# Side-chain swaps in a minibinder against an XRE family regulator

The site on this XRE family transcriptional regulator from Pseudomonadota asks a binder to meet two kinds of surface at once. One is a loop near the N-terminus, where backbone groups lie among mostly nonpolar side chains. The other is helical, with aliphatic and aromatic residues interspersed with polar and charged ones. The starting design is a helical minibinder of 94 residues that spans both. All structures and binding outcomes here are predicted by computation, and none is measured.

Target sequence: MANKLTIPAELPDENDLRAVLAYNMRLFRVNKGWSQEELARQCGLDRTYVSAIERKRWNIALSNIEKMANALGIPAYELLLPPQARLAMMSQNI

Starting design: SRRRARAIDRVLDRYHRRLQALIEDVARAGGGPLNPSFPRRYRRLLRSLARDLGRRDRRFGRLARRFARLPLSPVDFLIGFTYLYQTVRRKARQ

Computed backbone of the complex, before any changes:
């Protein structure tokens, strides 16, 4: 069962940390060309667990955030940074 | 107008599919988002989107061109696409 390599059509609610995490996980794995299954394999997590996080169903242990960030090759805070904050930094450079 | 909003929706859907195809090319390249050709391809896609949106509403063409001119990482291009899709769809319906 292959998950689509799609990005969401809407930004998350920046005050909803689970929504932010779900969006960022999908964004960074899609940027690598990774399905949910591939991300799970790379970080040693169950695909069902990765899927549940992307559906905003779970409180996630910090250690699992670290595992995902390490697999994605990014600092862990990137998974928790609202994309609206990145957009604000982009706007400042115009 | 509802007719213009539907035309804009069709443009957004078309470019979302084109973005998905580009992401799939990244996946086929073995998850190589650092390939220098992908930032150029994302930027070209944004410029084309800006042109097509601008034919319907100049505000939206200008907005998309602002992102196309920024020195964006691939992840930032993906966030920009999400923001544009959400914002343009919302404003077109007002």

The binder's helix 1 lies against target L5, T6 and I7 and reaches to target V30. Its helix 4 runs across the target's helices to loop residues P8 through L11, while its helix 3 and the following loop meet the target's C-terminal end. Each trial is compared with the parent, meaning the best design up to that point.

## Trial 1: V26N+D76Q

V26N+D76Q is expected to leave affinity about the same. Position 26, in the binder's helix 1, only grazes target N31 as either valine or asparagine. In helix 4, binder D76 forms a salt bridge with target R86 and rests against target M90. The neutral glutamine keeps the methionine contact but gives up the charge pair.

Elsewhere, binder H16 loses its hydrogen bond to the backbone of target I7, and binder I23 leaves target L5. The even outcome suggests that the salt bridge is dispensable in this setting. The starting design remains the parent.

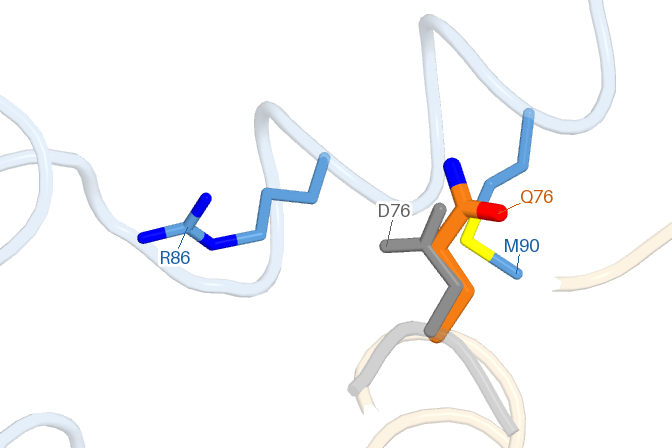
Binder swap D76Q beside target R86 and M90, with the old side chain in gray, the new one in orange and target residues in blue. Here and below, any dashes link polar atoms that lie close in one sampled model; the text follows the consensus of the predictions, so the two can differ.

## Trial 2: P33A+Y83K

P33A+Y83K is predicted to weaken binding greatly. In the parent, loop residue P33 touches target N31, and Y83 of helix 4 lies against target L11 and L87. The variant has no reliable placement on the target, so its contacts are unknown. Putting a charge where an aromatic ring meets leucines is a plausible cause, although the smaller, more flexible alanine may contribute. Neither swap is kept.

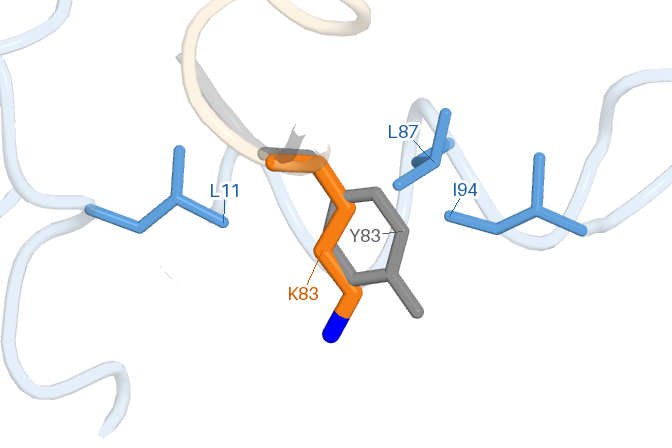
Binder swap Y83K with target L11, L87 and I94.

## Trial 3: Q20V+Q86N

A large drop in affinity is expected from Q20V+Q86N. The parent's Q20, in helix 1, contacts target T6. Its Q86, in helix 4, lies along target E10 and hydrogen bonds to the backbone of target L11. Valine removes the amide at position 20, and asparagine, one methylene shorter than glutamine, may fall short of the backbone from position 86. With no dependable model of the complex, either reading is conjecture, and the parent stands.

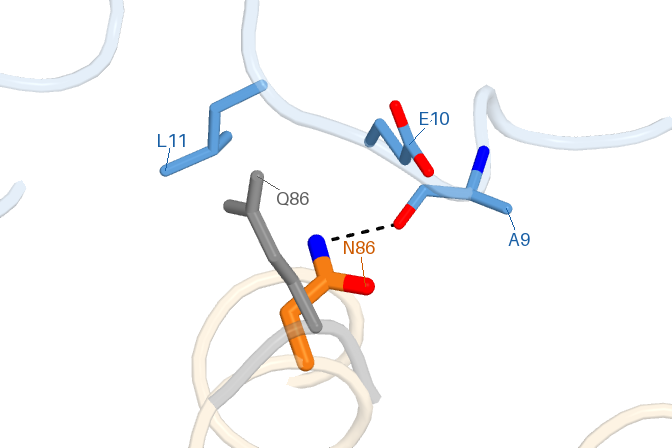
Binder swap Q86N with target A9, E10 and L11.

## Trial 4: Q20Y+T82W

Q20Y+T82W is expected to hurt badly. Binder T82, in helix 4, sits among target E10, L11 and Y23, hydrogen bonding to that tyrosine and to the backbone of target P8. Tryptophan is probably too large for this space and unable to reproduce those bonds. Tyrosine also adds bulk where binder Q20 meets target T6. The prediction settles on no convincing complex, and both swaps are dropped.

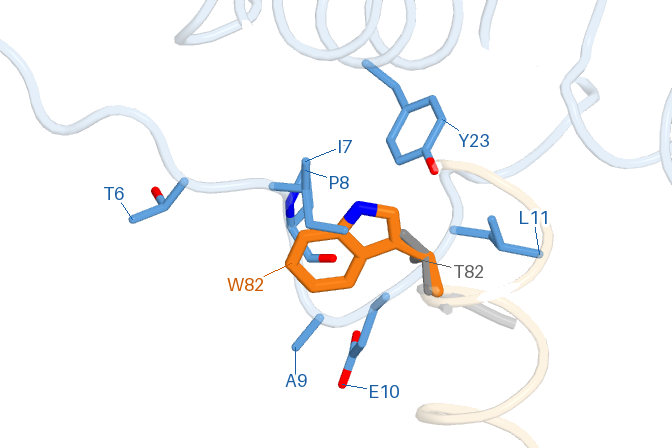
Binder swap T82W, laid onto the parent's pose, with target residues T6 through L11 and Y23.

## Trial 5: T82L+Y85V

With T82L+Y85V, binding is predicted to weaken sharply. Both swaps lie in the binder's helix 4. Leucine is much smaller than tryptophan, but its side chain cannot make the threonine's hydrogen bonds to target P8 and Y23. Binder Y85 only brushes target A9 in the parent, so position 82 is the likelier culprit, though the variant cannot be positioned well enough to check. The parent is unchanged.

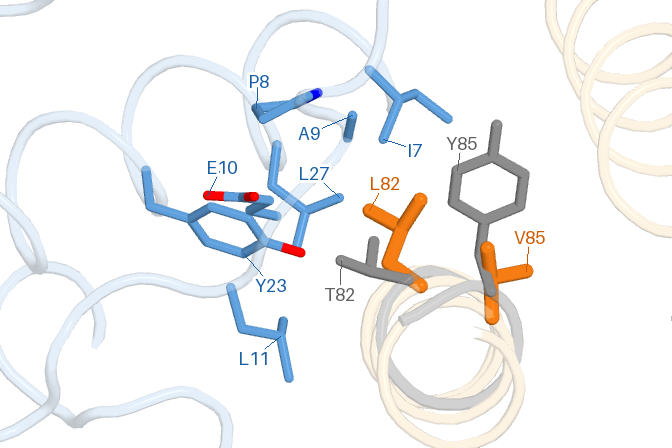
Binder swaps T82L+Y85V with target residues I7 through L11, Y23 and L27.

## Trial 6: I23V+I79L

I23V+I79L is expected to reduce affinity. In helix 1, binder I23 touches target L5 and V30, whereas valine touches target L5 and I7. In helix 4, binder I79 nestles among target L27, P83, R86, L87 and M90. Leucine keeps most of these neighbors but exchanges target L27 for Y23.

Binder Q20 gains a hydrogen bond to the backbone of target I7, and the backbone of binder V75 gains one to target N31. However, binder F67 parts from target L87 and M90, and binder D76 loses its salt bridge. Since that bridge also disappears in trial 1 at no evident cost, poorer hydrophobic fit seems the better explanation. The swaps are not carried forward.

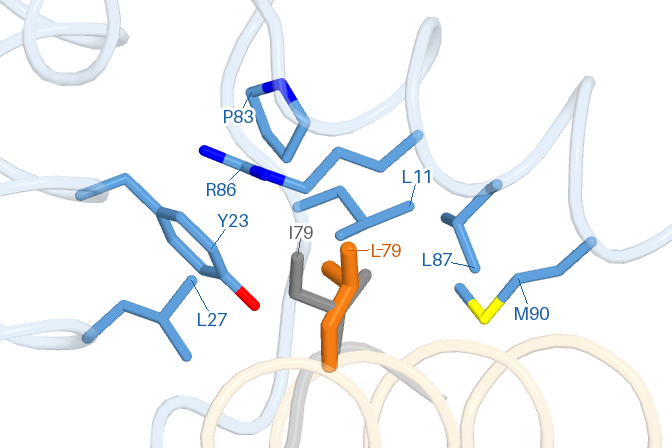
Binder swap I79L with target Y23, L27, P83, R86, L87 and M90.

## Trial 7: Q20N+T82N

Q20N+T82N is predicted to strengthen binding. Binder N20 keeps the contact with target T6 and adds a hydrogen bond to the backbone of target I7. Binder N82 preserves the threonine's contacts, including the bonds to target P8 and Y23, and now also touches target A9 and bonds to its backbone. Binder H16 joins in, lying against target P8 and A9 and bonding to the P8 backbone.

Some contacts lapse: binder A27 with target G33, binder F67 with target M90, and binder L78 with target N31. A short amide can both donate and accept hydrogen bonds, which probably suits the loop's available backbone, but the credit cannot be divided between the swaps. This variant becomes the parent.

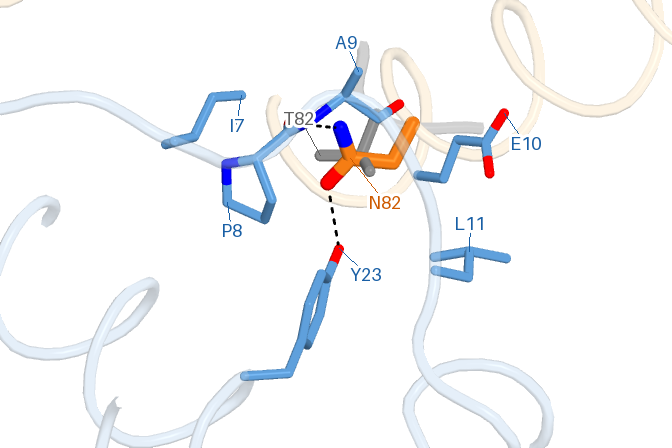
Binder swap T82N with target residues I7 through L11 and Y23.

## Trial 8: N82W+Y85I

Affinity is expected to fall steeply with N82W+Y85I. Tryptophan replaces the amide that bonds to target P8, A9 and Y23. Isoleucine replaces binder Y85, which in this parent lies against target A9 and E10. No trustworthy bound arrangement emerges. The result echoes trial 4 and is consistent with crowding and lost hydrogen bonds at position 82. The parent keeps N82 and Y85.

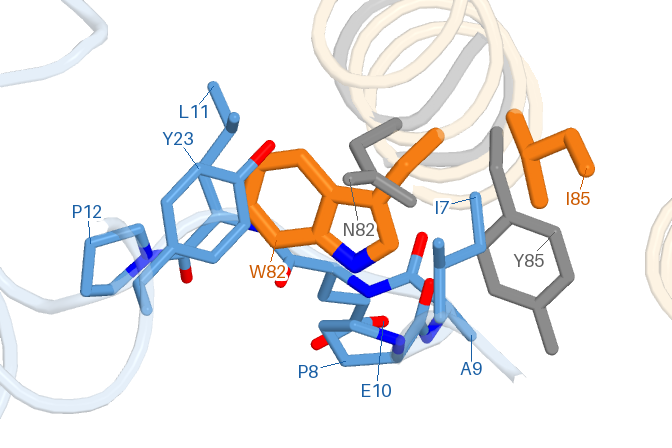
Binder swaps N82W+Y85I, laid onto the parent's pose, with target residues I7 through P12 and Y23.

## Trial 9: Q86S+R89E

Q86S+R89E is predicted to weaken binding severely. Binder Q86 now makes only glancing contact with target E10 and L11, while binder R89, further along helix 4, forms a salt bridge with target E10. Glutamate would turn that attraction into repulsion, and serine shortens the reach of position 86. These are inferences from the parent, because the variant's placement is uncertain. Neither swap is retained.

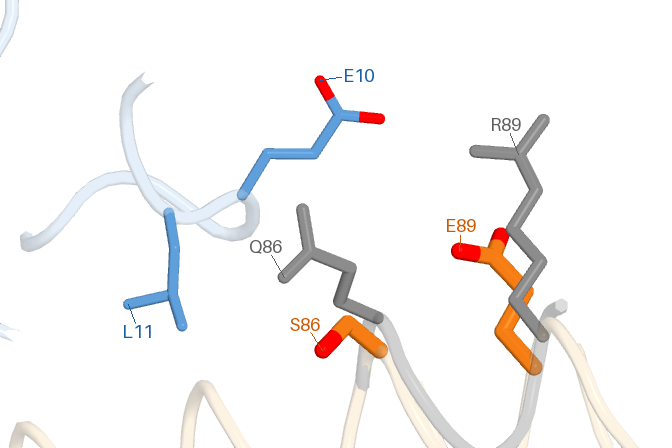
Binder swaps Q86S+R89E with target E10 and L11.

## Trial 10: Y83F+R89N

Y83F+R89N is expected to reduce affinity by a wide margin. Phenylalanine removes only the hydroxyl from binder Y83, which rests on target L87. Asparagine removes the charge that pairs binder R89 with target E10. The loss of arginine, shared with trial 9, is a reasonable suspect, but there is no credible complex to inspect and the hydroxyl may matter too. The parent stays.

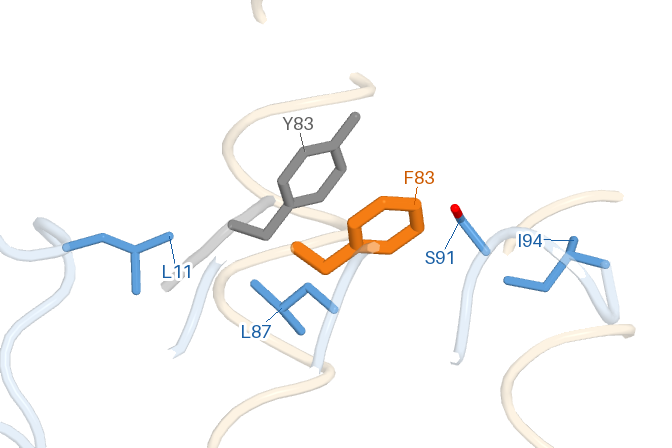
Binder swap Y83F with target L11, L87, S91 and I94.

## Trial 11: L19V+P33L

L19V+P33L is expected to enhance affinity greatly. In helix 1, binder L19 sits against target I7, which the shorter valine scarcely reaches. In the following loop, binder L33 keeps the proline's contacts with target V30 and N31 and adds a hydrogen bond between its own backbone and that of target N31.

Proline has no backbone NH and restricts the chain's shape, so replacing it may permit this bond. Alanine would offer the same NH, yet fares poorly in trial 2, where Y83K may mask any benefit. The contacts suggest no gain from V19, although its effect is not isolated. Both swaps pass into the new parent.

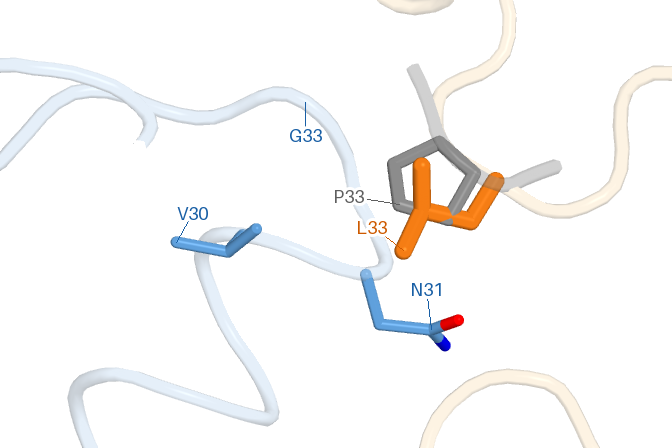
Binder swap P33L with target V30, N31 and G33.

## Trial 12: L78P+Y85D

Much weaker binding is predicted for L78P+Y85D. In the parent, L78 links target I7 in the loop to target L27 on a helix, and Y85 covers target A9 and E10. Proline probably distorts the binder's helix 4, while aspartate would bring a negative charge near target E10. The variant finds no well-defined position on the target and is set aside.

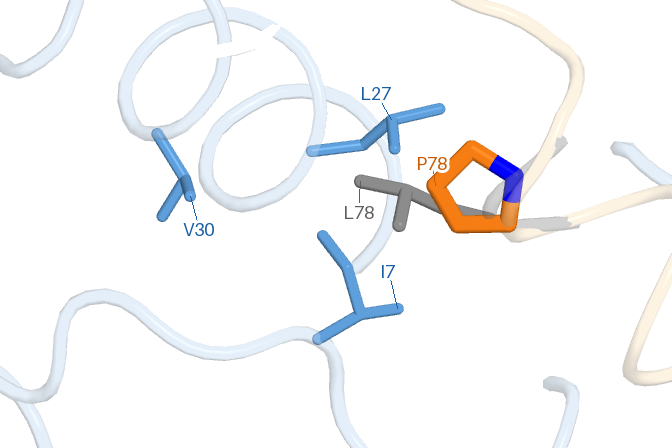
Binder swap L78P with target I7, L27 and V30.

## Trial 13: N20E+N82A

N20E+N82A is expected to hurt a great deal. Binder E20 loses the asparagine's bond to the backbone of target I7 and only skims target T6. Binder A82 touches just target L11, with no bonds to target P8, A9 or Y23. Binder H16 also lets go of target P8, and binder E24 of target L5.

New contacts from binder V75 to target L27 and from binder I79 to target R86 apparently do not compensate. This supports the inference that hydrogen bonding to the loop is central to the interface. The parent keeps both asparagines.

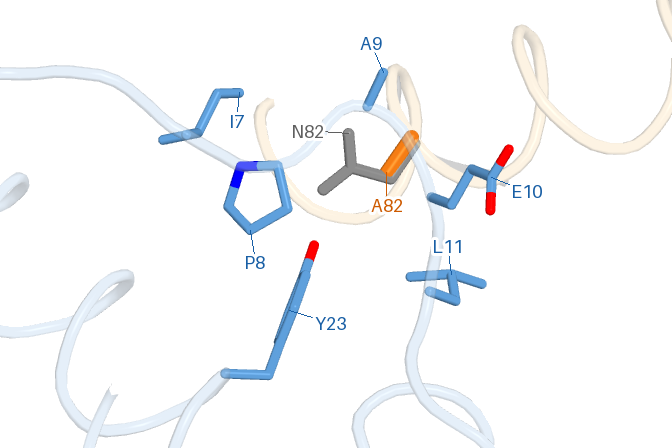
Binder swap N82A with target residues I7 through L11 and Y23.

## Trial 14: N20R+G31Y

N20R+G31Y is predicted to weaken binding drastically. Arginine may be too long to reproduce the bond from binder N20 to the backbone of target I7. Binder G31 has only marginal contact with target N31 and K32, but glycine can adopt loop conformations that are difficult for tyrosine. The modelled complex is too uncertain to separate these explanations, and neither swap is adopted.

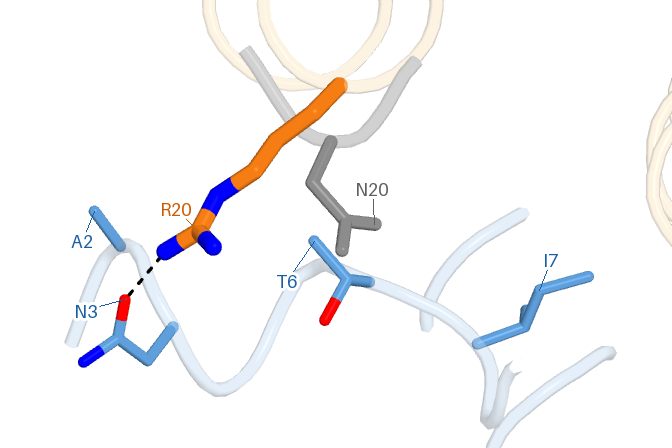
Binder swap N20R with target A2, N3, T6 and I7.

## Trial 15: R66I+V75Y

For R66I+V75Y, the expected result is a large reduction in affinity. Binder R66, in helix 3, leans on target I94, whereas isoleucine makes no lasting contact. Binder V75, in helix 4, meets target F28 and N31. Tyrosine keeps F28, reaches target L27 and R86, and hydrogen bonds to target N24.

Meanwhile, binder L33 loses target V30 and binder I79 loses target M90. The larger ring may gain its contacts by displacing other parts of the interface, although R66I could share the cost. The parent is retained.

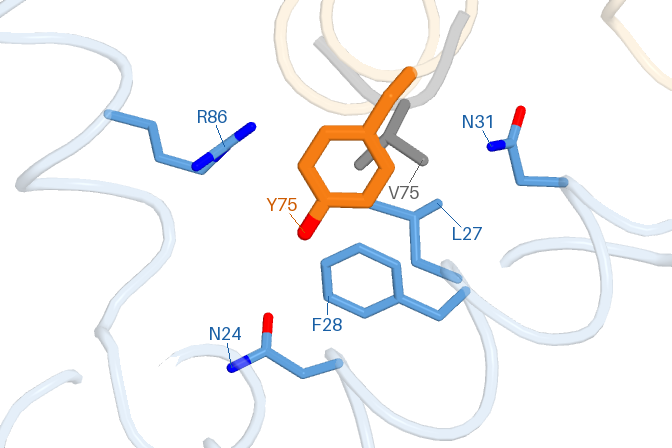
Binder swap V75Y with target N24, L27, F28, N31 and R86.

## Trial 16: Y83V+Q86L

Y83V+Q86L is expected to hurt severely. Binder Y83 spans target L11 and L87, but valine reaches only L87. Binder L86 keeps the glutamine's contact with target E10 and adds target L11, and binder V75 gains target L27. Against this, binder H16 loses its contact and hydrogen bond with target P8, and binder I79 loses target Y23. The added nonpolar contacts seem unable to replace a ring that bridges the target's loop and helix. Neither swap is kept.

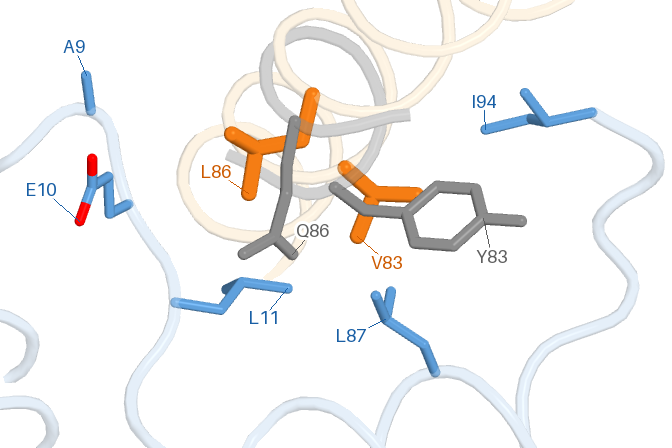
Binder swaps Y83V+Q86L with target A9, E10, L11, L87 and I94.

## The resulting design: L19V+Q20N+P33L+T82N

The best design overall comes from trial 11 and includes the swaps of trial 7. It is predicted to bind far more strongly than the starting design, and its interface is modelled with confidence.

Final design: SRRRARAIDRVLDRYHRRVNALIEDVARAGGGLLNPSFPRRYRRLLRSLARDLGRRDRRFGRLARRFARLPLSPVDFLIGFNYLYQTVRRKARQ

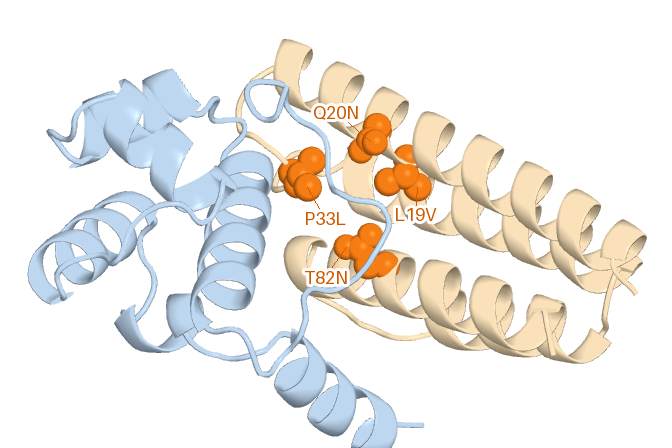
The whole final complex, with the target in pale blue, the binder in pale orange and the side chains that differ from the start as orange spheres.

## What this target wants from a binder

The predictions favor compact hydrogen-bonding side chains along the target's N-terminal loop. Binder H16, N20 and N82 engage the backbone of target I7 through A9, and N82 also bonds to target Y23. Beside target V30 and N31, they favor leucine at binder position 33, with its backbone free to bond, in company with V19.

Across the target's helices, the favored binder keeps the aliphatic V75, L78 and I79, with Y83 bridging target L11 and L87. Near target E10, it keeps Y85, Q86 and the positive R89. The charge on binder D76 appears negotiable.

Every trial pairs two swaps, so each rule for a single position is an inference. With that limit, the predictions argue against bulky or nonpolar residues at binder position 82, charged or hydrophobic ones at 20, a large ring at 75, proline within helix 4, acidic residues near target E10, and replacing binder Y83 or Q86.